Designing a minibinder against a Nudix hydrolase domain

A tryptophan lies on one strand of the binding site, followed in sequence by a leucine, a glycine and a proline, with a glycine-rich loop nearby. The target that carries it is a Nudix hydrolase domain-containing protein from the Terrabacteria group, and the binder is a 72-residue helical minibinder. All structures here are computed, and each mutation's effect on binding is judged from a model of the interface, with nothing measured.

Target sequence: MTEIIRKLRVAAYAVIVDDDRILLSRWLGPERPRWILPGGGIDHGEDPYDAVIREVFEETGYRAEVQRLLGIQSARGPLNLDGDDLDYHRLRVLYEAKVVGGELTFEVGGSTDRAAWVPLADVPALDHVESVDAGLELYRNRPANGRPTGLG

Starting binder sequence: NKKPLFSFEDFKKVAKEYVKENGISPSMENQFPLIYEQLLLAAKDLKNLTEAEKKEYMREFLKETIRKILEK

Folding the sequences together gives this model.
């Protein structure tokens, strides 16, 4: 049987910029560690606003306050999960946020293993996922329709 | 009394079996050193596990951690 299961997953991520630095998490990706925006999947019944605050705390130790909705990014690709071949569609709700408390600590037992403030000028040299670029584009350009022009 | 409960070689064997059994890309093996570090941190206060209990703990840890990685 060659059936491919279609699945939609919604997640919320934060663009947190302070003093020309962006807060990023390091994701233990399938092939290599890569830098991503802090964030993750929305739990059943959870508001995306609350999800991004929870995920920032879990991954970075910081308490964040959402400032605005920046936009929505979509990405689609194959994923093998739990033995199933999926056509996996990710919707990423992207917020601007700021740190209002806490201190930098690293997640244990999750999908990320560290977090850092990275100077914006250094981001092109990091091994990072495309949603970081989408988030920064939205942060800089603030399009009224919330659509990144994007890198796919 | 403070030695790591799990060796990397034992972890790697269990992790390779898990990845193969579940149809996960072999490229995940590139992350085994970092996942192993996370296992040691998560299990820092555990002791006195039998070999069967060690294998079970590693498999459950791999299941949860790899699921979170792939869903990210």
């Amino acid at each position: 049987m060659t059936e491919i299961i279609r699945k939609l997953r919604v997640a919320a991520y934060a663009v947190i910029v302070d003093d020309d630095r962006i807060l990023l998490s390091r994701w233990l990706g399938p092939e290599r560690p890569r830098w991503i925006l802090p964030g993750g999947g929305i739990d059943h019944g959870e508001d995306p606003y609350d999800a991004v605050i929870r995920e920032v705390f879990e991954e970075t130790g910081y308490r964040a306050e959402v400032q605005r909705l920046l936009g929505i990014q979509s990405a689609r690709g194959p994923l093998n999960l739990d033995g199933d071949d999926l056509d996996y569609h990710r919707l990423r709700v992207l917020y601007e946020a700021k740190v209002v408390g806490g201190e930098l600590t690293f997640e244990v037992g999750g999908s990320t293993d560290r977090a850092a403030w990275v100077p914006l000028a250094d981001v092109p040299a990091l091994d990072h996922v495309e949603s970081v670029d989408a988030g920064l584009e939205l942060y800089r350009n603030r399009p009224a329709n919330g659509r990144p022009t994007g890198l796919g | 009394n403070k030695k790591p409960l799990f060796s990397f070689e034992d972890f790697k064997k269990v992790a390779k079996e898990y990845v193969k059994e579940n149809g996960i890309s072999p490229s995940m093996e590139n992350q085994f050193p970092l996942i192993y570090e996370q296992l040691l941190l998560a299990a820092k206060d555990l002791k006195n596990l039998t070999e069967a209990e060690k294998k079970e703990y590693m498999r459950e840890f791999l299941k949860e951690t790899i699921r979170k990685i792939l869903e990210k």

The binder's second helix runs along target residues L28 to P33 and reaches the loop around G109. Its third helix and final residue lie against target W27, L81 and their neighbours. Each trial mutates the parent, meaning the best design so far, and is compared with it.

The first trial changes A to G at position 42, in the second helix, and the variant performs about as well as the parent in silico. Alanine only grazes target V108, and glycine does the same, so the methyl group seems to add little. The parent is kept.

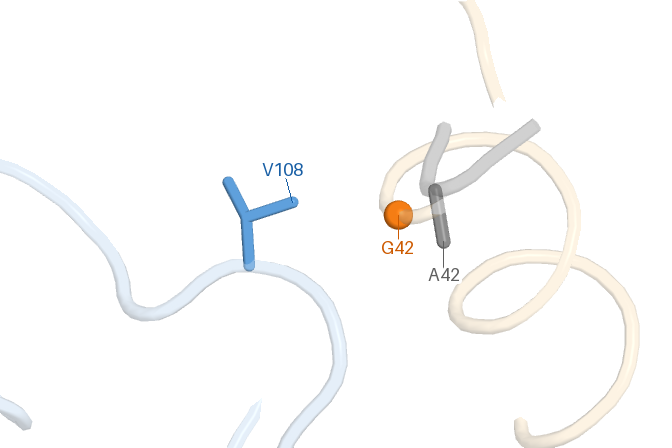
A to G at position 42 beside target V108, with the old side chain in gray, the new one in orange and target residues in blue. In every panel, a dashed line is a polar contact in that particular model; the description keeps to bonds found in a majority of the models.

Trial 2 combines Q to E at position 31 with L to R at position 34, both in the second helix. The pair underperforms in silico and is dropped. Binder Q31 hydrogen-bonds to the backbone of target G29, whereas the glutamate bonds to the backbone of R32 and no longer packs on the target's E31. Arginine at 34 keeps the leucine's contacts with target L28 and P33, but brings a positive charge close to target R26. Repulsion is a plausible cost, though either mutation could be responsible.

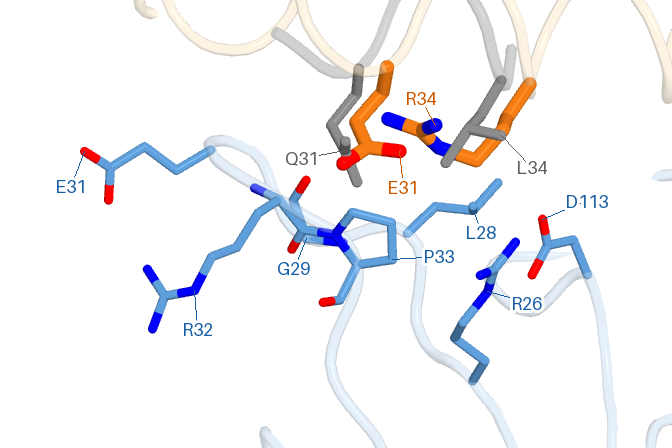
Q to E at position 31 and L to R at position 34, with target R26, L28, G29 and E31 to P33.

In trial 3, E to L at position 71, at the end of the third helix, outperforms the parent in silico. The glutamate packs on target R9 and L81, with a backbone hydrogen bond to R9. Leucine keeps all this, adds packing on K7 and Y88, and makes a backbone bond to Y88. Elsewhere, binder R67 gains a salt bridge to target D82. Basic neighbours might seem to call for an acid, but lysine and arginine have long aliphatic stems, and these probably join L81 and Y88 in a surface that suits leucine. The variant becomes the parent.

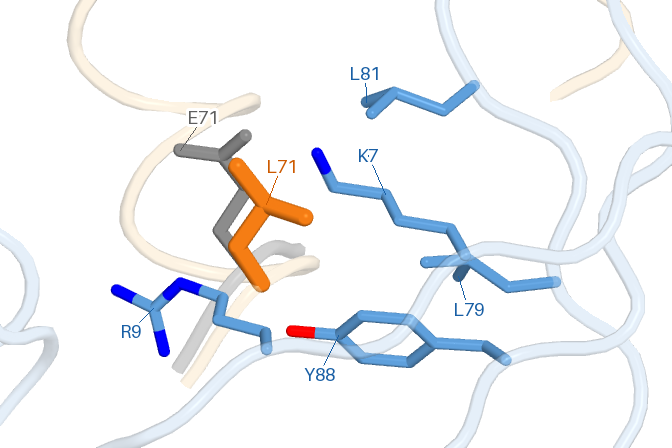
E to L at position 71, among target K7, R9, L79, L81 and Y88.

Trial 4 makes L to F at position 34 and R to M at position 67, and the result underperforms by a wide margin in silico. The binder shifts on the target. Its F34 lies on target V108 and G109, away from the leucine's partners L28 and P33. Methionine at 67 packs on target L79, L81 and L86 but cannot keep the salt bridge to D82. The first helix gains contacts with target L81 and D82, while binder S27 and M28 lose theirs with E31 and P30. The new packing apparently fails to repay these losses, and the parent stands.

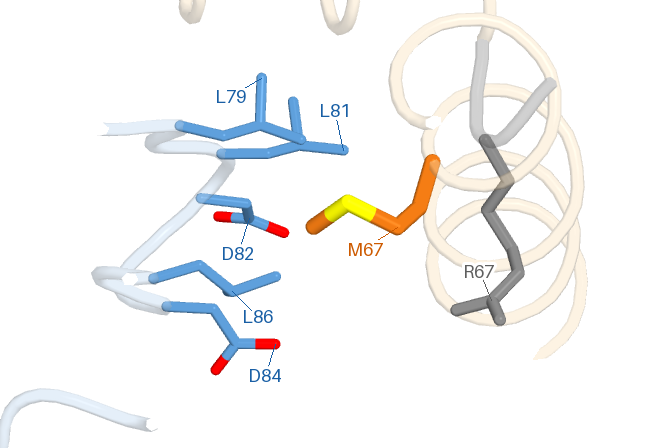
R to M at position 67, with target L79, L81, D82, D84 and L86.

Q to I at position 38 and L to M at position 71 make up trial 5. In silico this variant greatly underperforms, so neither is retained. Isoleucine packs on target L28 and G109 but has no amide to repeat the glutamine's hydrogen bond to the G109 backbone. Methionine keeps the backbone bonds at 71 yet loses packing on target K7 and Y88, and binder N30 and L41 also lose contacts. Both the missing bond and the looser fit may matter.

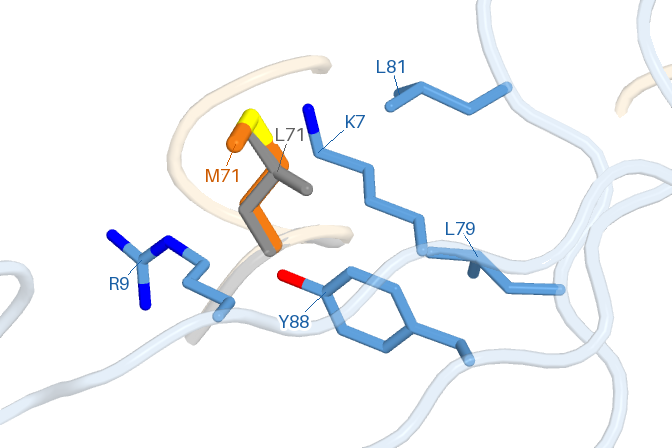
L to M at position 71, with target K7, R9, L79, L81 and Y88.

Trial 6 brings together L to N at position 34, I to Q at position 69 and L to F at position 71. It underperforms severely in silico and is set aside. The model finds no reliable placement for this binder, so there are no new contacts to read. In the parent all these side chains make nonpolar contacts, with binder I69 lying on target W27, L28, G29 and S111. Polar amides and a bulkier ring could each disturb that fit.

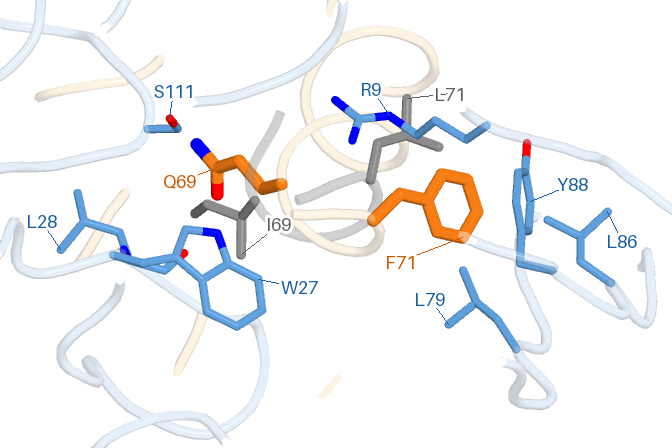
L to F at position 71 and I to Q at position 69, with target R9, W27, L28, Y88 and S111.

Trial 7 pairs K to R at position 68 with I to T at position 69, which underperforms the parent in silico. Lysine and arginine alike only brush the target around G110 and S111. Threonine keeps the backbone hydrogen bond to target W27 and the packing on W27 and G29, but loses L28 and S111. It is branched like isoleucine, though smaller and more polar, and may simply cover too little of the patch. The parent is unchanged.

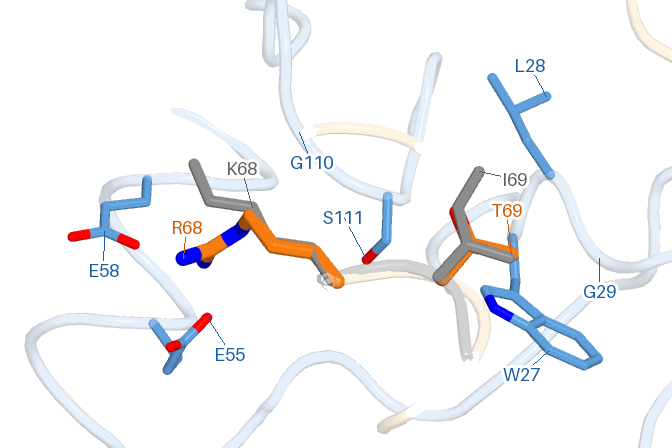
I to T at position 69 and K to R at position 68, with target W27 to G29, E58, G110 and S111.

Trial 8 is I to N at position 69 alone. The variant underperforms heavily in silico and is discarded. Where isoleucine sits against target W27 and L28, asparagine leaves the model unsure how the binder docks at all. This mutation isolates the position, and suggests that a small polar amide cannot replace the nonpolar packing there.

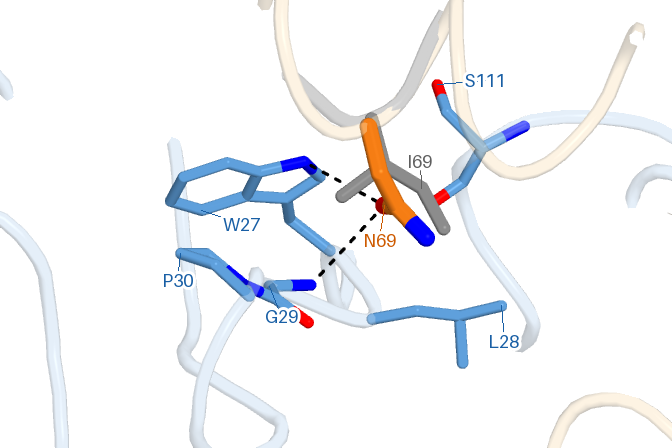
I to N at position 69, with target W27 to P30 and S111.

In trial 9 the binder's last residue changes, K to I at position 72, and the design underperforms sharply in silico. The lysine packs on target W27 and I36, hydrogen-bonds to the G39 backbone and forms a salt bridge with E59, while its own backbone bonds to Y13. Isoleucine keeps only the W27 packing, and its backbone bonds to target R90, which binder L70 releases. The site appears to need both the reach and the charged tip of lysine, which stays.

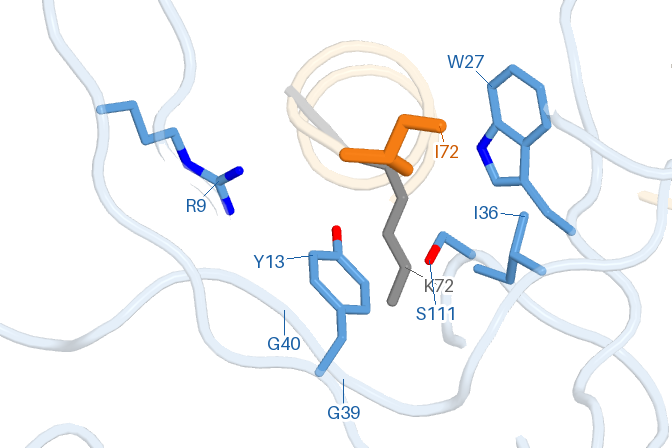
K to I at position 72, with target Y13, W27, I36, G39 and G40.

With Q to N at position 31 and I to M at position 69, trial 10 underperforms by a long way in silico and is not kept. No dependable docking emerges. The shorter asparagine may miss the glutamine's bond to target G29, and flexible methionine may fit beside W27 less well than isoleucine, but the two effects cannot be separated.

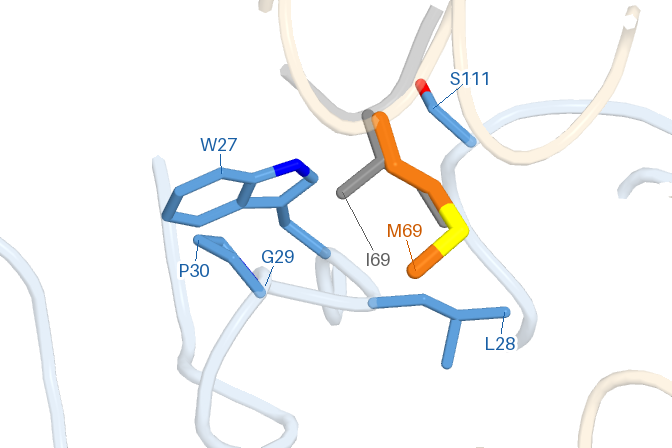
I to M at position 69, with target W27 to P30 and S111.

Trial 11 tests R to K at position 67 with I to Q at position 69. This pair greatly underperforms in silico, again without a trustworthy model of the complex, and the parent remains. Lysine preserves the charge that pairs with target D82, whereas glutamine puts a polar group where isoleucine meets W27 and L28. Given the asparagine result, position 69 is the likelier cause.

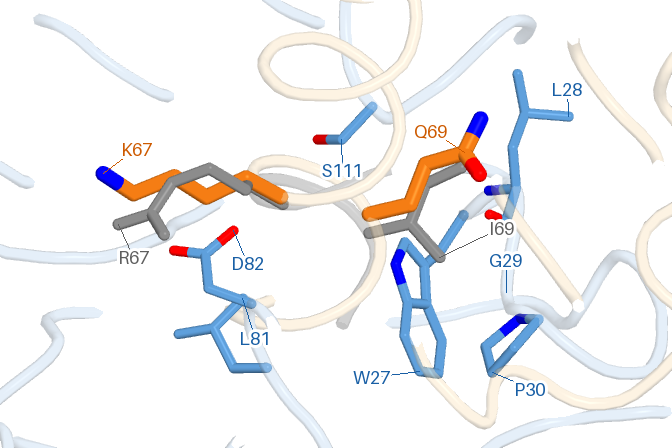
I to Q at position 69 and R to K at position 67, with target W27 to P30, L81 and D82.

Trial 12 alters the second helix with S to A at position 27, Q to I at position 31 and A to E at position 42. Together they outperform the parent in silico. Alanine gives up the serine's hydrogen bond to the target P30 backbone but still packs on E31. Isoleucine trades the glutamine's bond to target G29 for packing on L28 and P30, while staying against R32. The glutamate merely skims target V108 and G109, and binder L70 gains contact with P30. Better nonpolar cover around the proline is a reasonable explanation, though no mutation is tested alone. All three pass into the new parent.

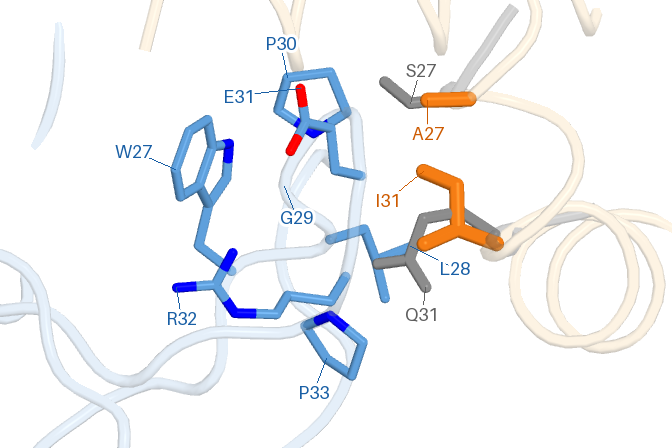
Q to I at position 31 and S to A at position 27, along target W27 to P33.

Trial 13 makes M to I at position 28, I to Q at position 31 and E to A at position 42. The combination underperforms in silico and is rejected. Isoleucine at 28 keeps the methionine's packing and backbone bond with target P30, and position 42 remains marginal. Glutamine at 31 regains its bond to target G29 but loses packing on L28 and P30, while binder A27, N30 and K68 also lose contacts. This supports a preference for isoleucine at 31 without proving it.

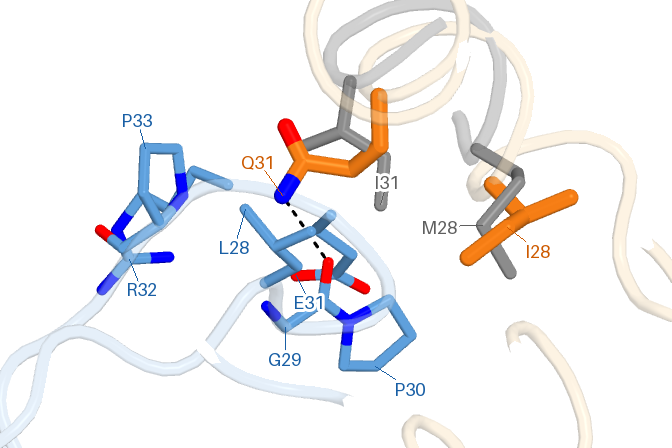
I to Q at position 31 and M to I at position 28, along target L28 to P33.

In trial 14, E to R at position 64 and T to V at position 65, in the third helix, outperform the parent in silico. The glutamate has no lasting contact with the target, while arginine hydrogen-bonds to the backbone of G109, a bond that binder K68 gives up. Valine packs on G109, which threonine hardly reaches. Glycine leaves its backbone exposed, so a long hydrogen-bond donor and a compact nonpolar neighbour may both suit it. The pair is carried forward.

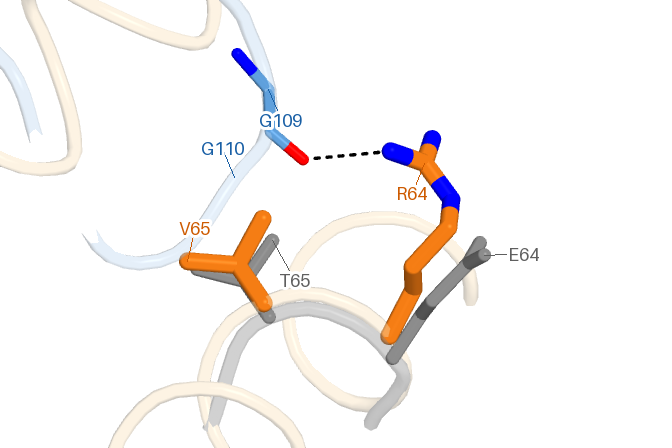
T to V at position 65 and E to R at position 64, beside target G109 and G110.

Trial 15 introduces K to E at position 12 and K to A at position 20, in the first helix, with A to G at position 43, in the second. Performance in silico is essentially unchanged. None of these positions holds a steady contact with the target before or after, which may be why even a charge reversal passes unnoticed. The parent is kept.

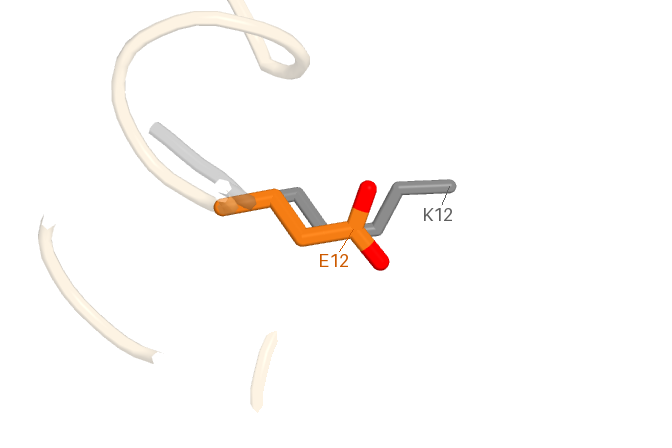
K to E at position 12, with no target residue near enough to be drawn.

Trial 16 combines A to G at position 15, K to A at position 20 and I to L at position 35, and roughly matches the parent in silico. The first two lie off the interface, and either side chain at 35 only brushes target L28. Binder I31 loses its packing on target P30 at no evident cost. The mutations are not adopted.

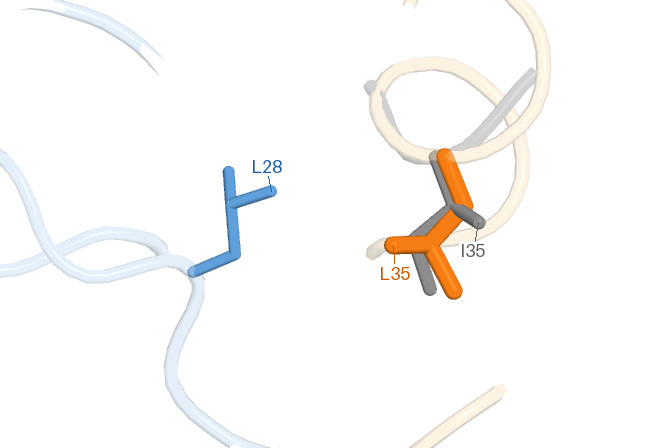
I to L at position 35, near target L28.

On its own in trial 17, A to G at position 43 neither outperforms nor underperforms appreciably in silico. Neither residue engages the target. Glycine generally destabilizes helices, but no such penalty shows here, and the alanine stays.

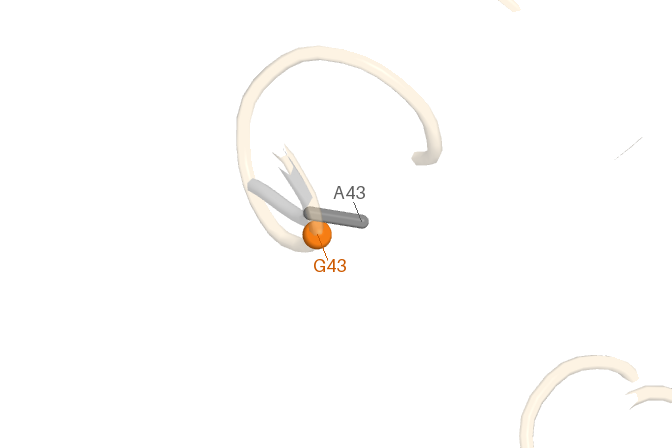
A to G at position 43, with no target residue in range of the view.

Trial 18, A to G at position 15, comes out about level with the parent in silico. The position makes no stable target contact either way. Elsewhere, binder N22 and F61 gain contacts while N30, I31 and L70 lose some, changes that this distant mutation does not readily explain. The parent is retained.

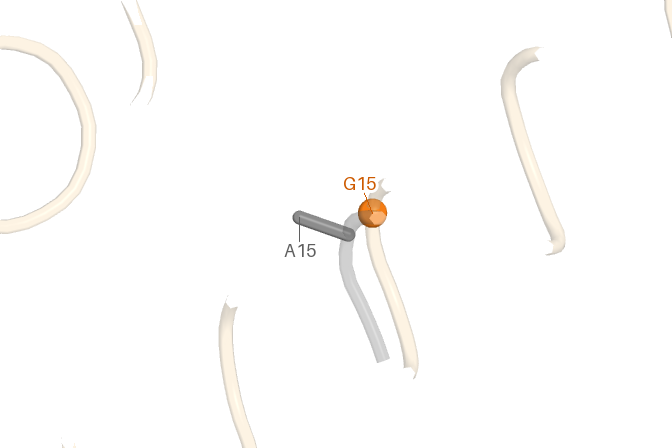
A to G at position 15, with no target residue close enough to appear.

The best design is therefore the one from trial 14. It carries A27, I31, E42, R64, V65 and L71, far outperforms the starting binder in silico, and has a confidently predicted interface.

Final binder sequence: NKKPLFSFEDFKKVAKEYVKENGISPAMENIFPLIYEQLLLEAKDLKNLTEAEKKEYMREFLKRVIRKILLK

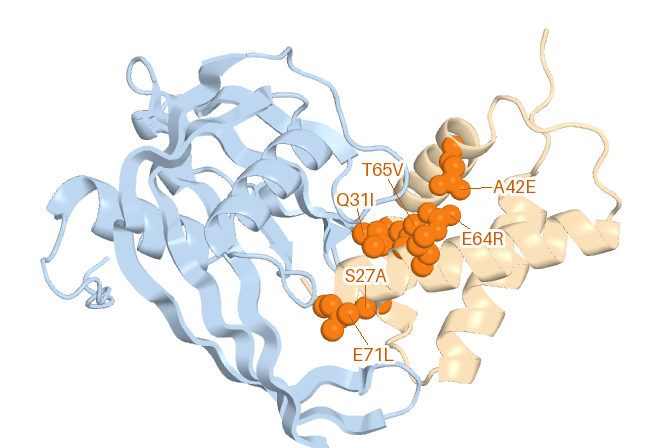
The whole final complex, with the target in pale blue, the binder in pale orange and the side chains that differ from the start as orange spheres.

For this target, the predictions favor a binder anchored by its C-terminal residues. They call for isoleucine at 69 against target W27 and L28, leucine at 71 against R9, L81 and Y88, and lysine at 72 reaching G39 and E59. With less certainty, because these positions change only alongside others, they favor nonpolar I31 and L34 over the target's L28 to P33 stretch, R67 opposite D82, and the donors Q38 and R64 with compact V65 at G109. Binder positions 12, 15, 20, 35, 42 and 43 appear tolerant. The predictions argue against polar residues at 69, a short uncharged residue at 72 and, more tentatively, a positive charge at 34 near target R26 or side chains at 71 that lose the packing on Y88.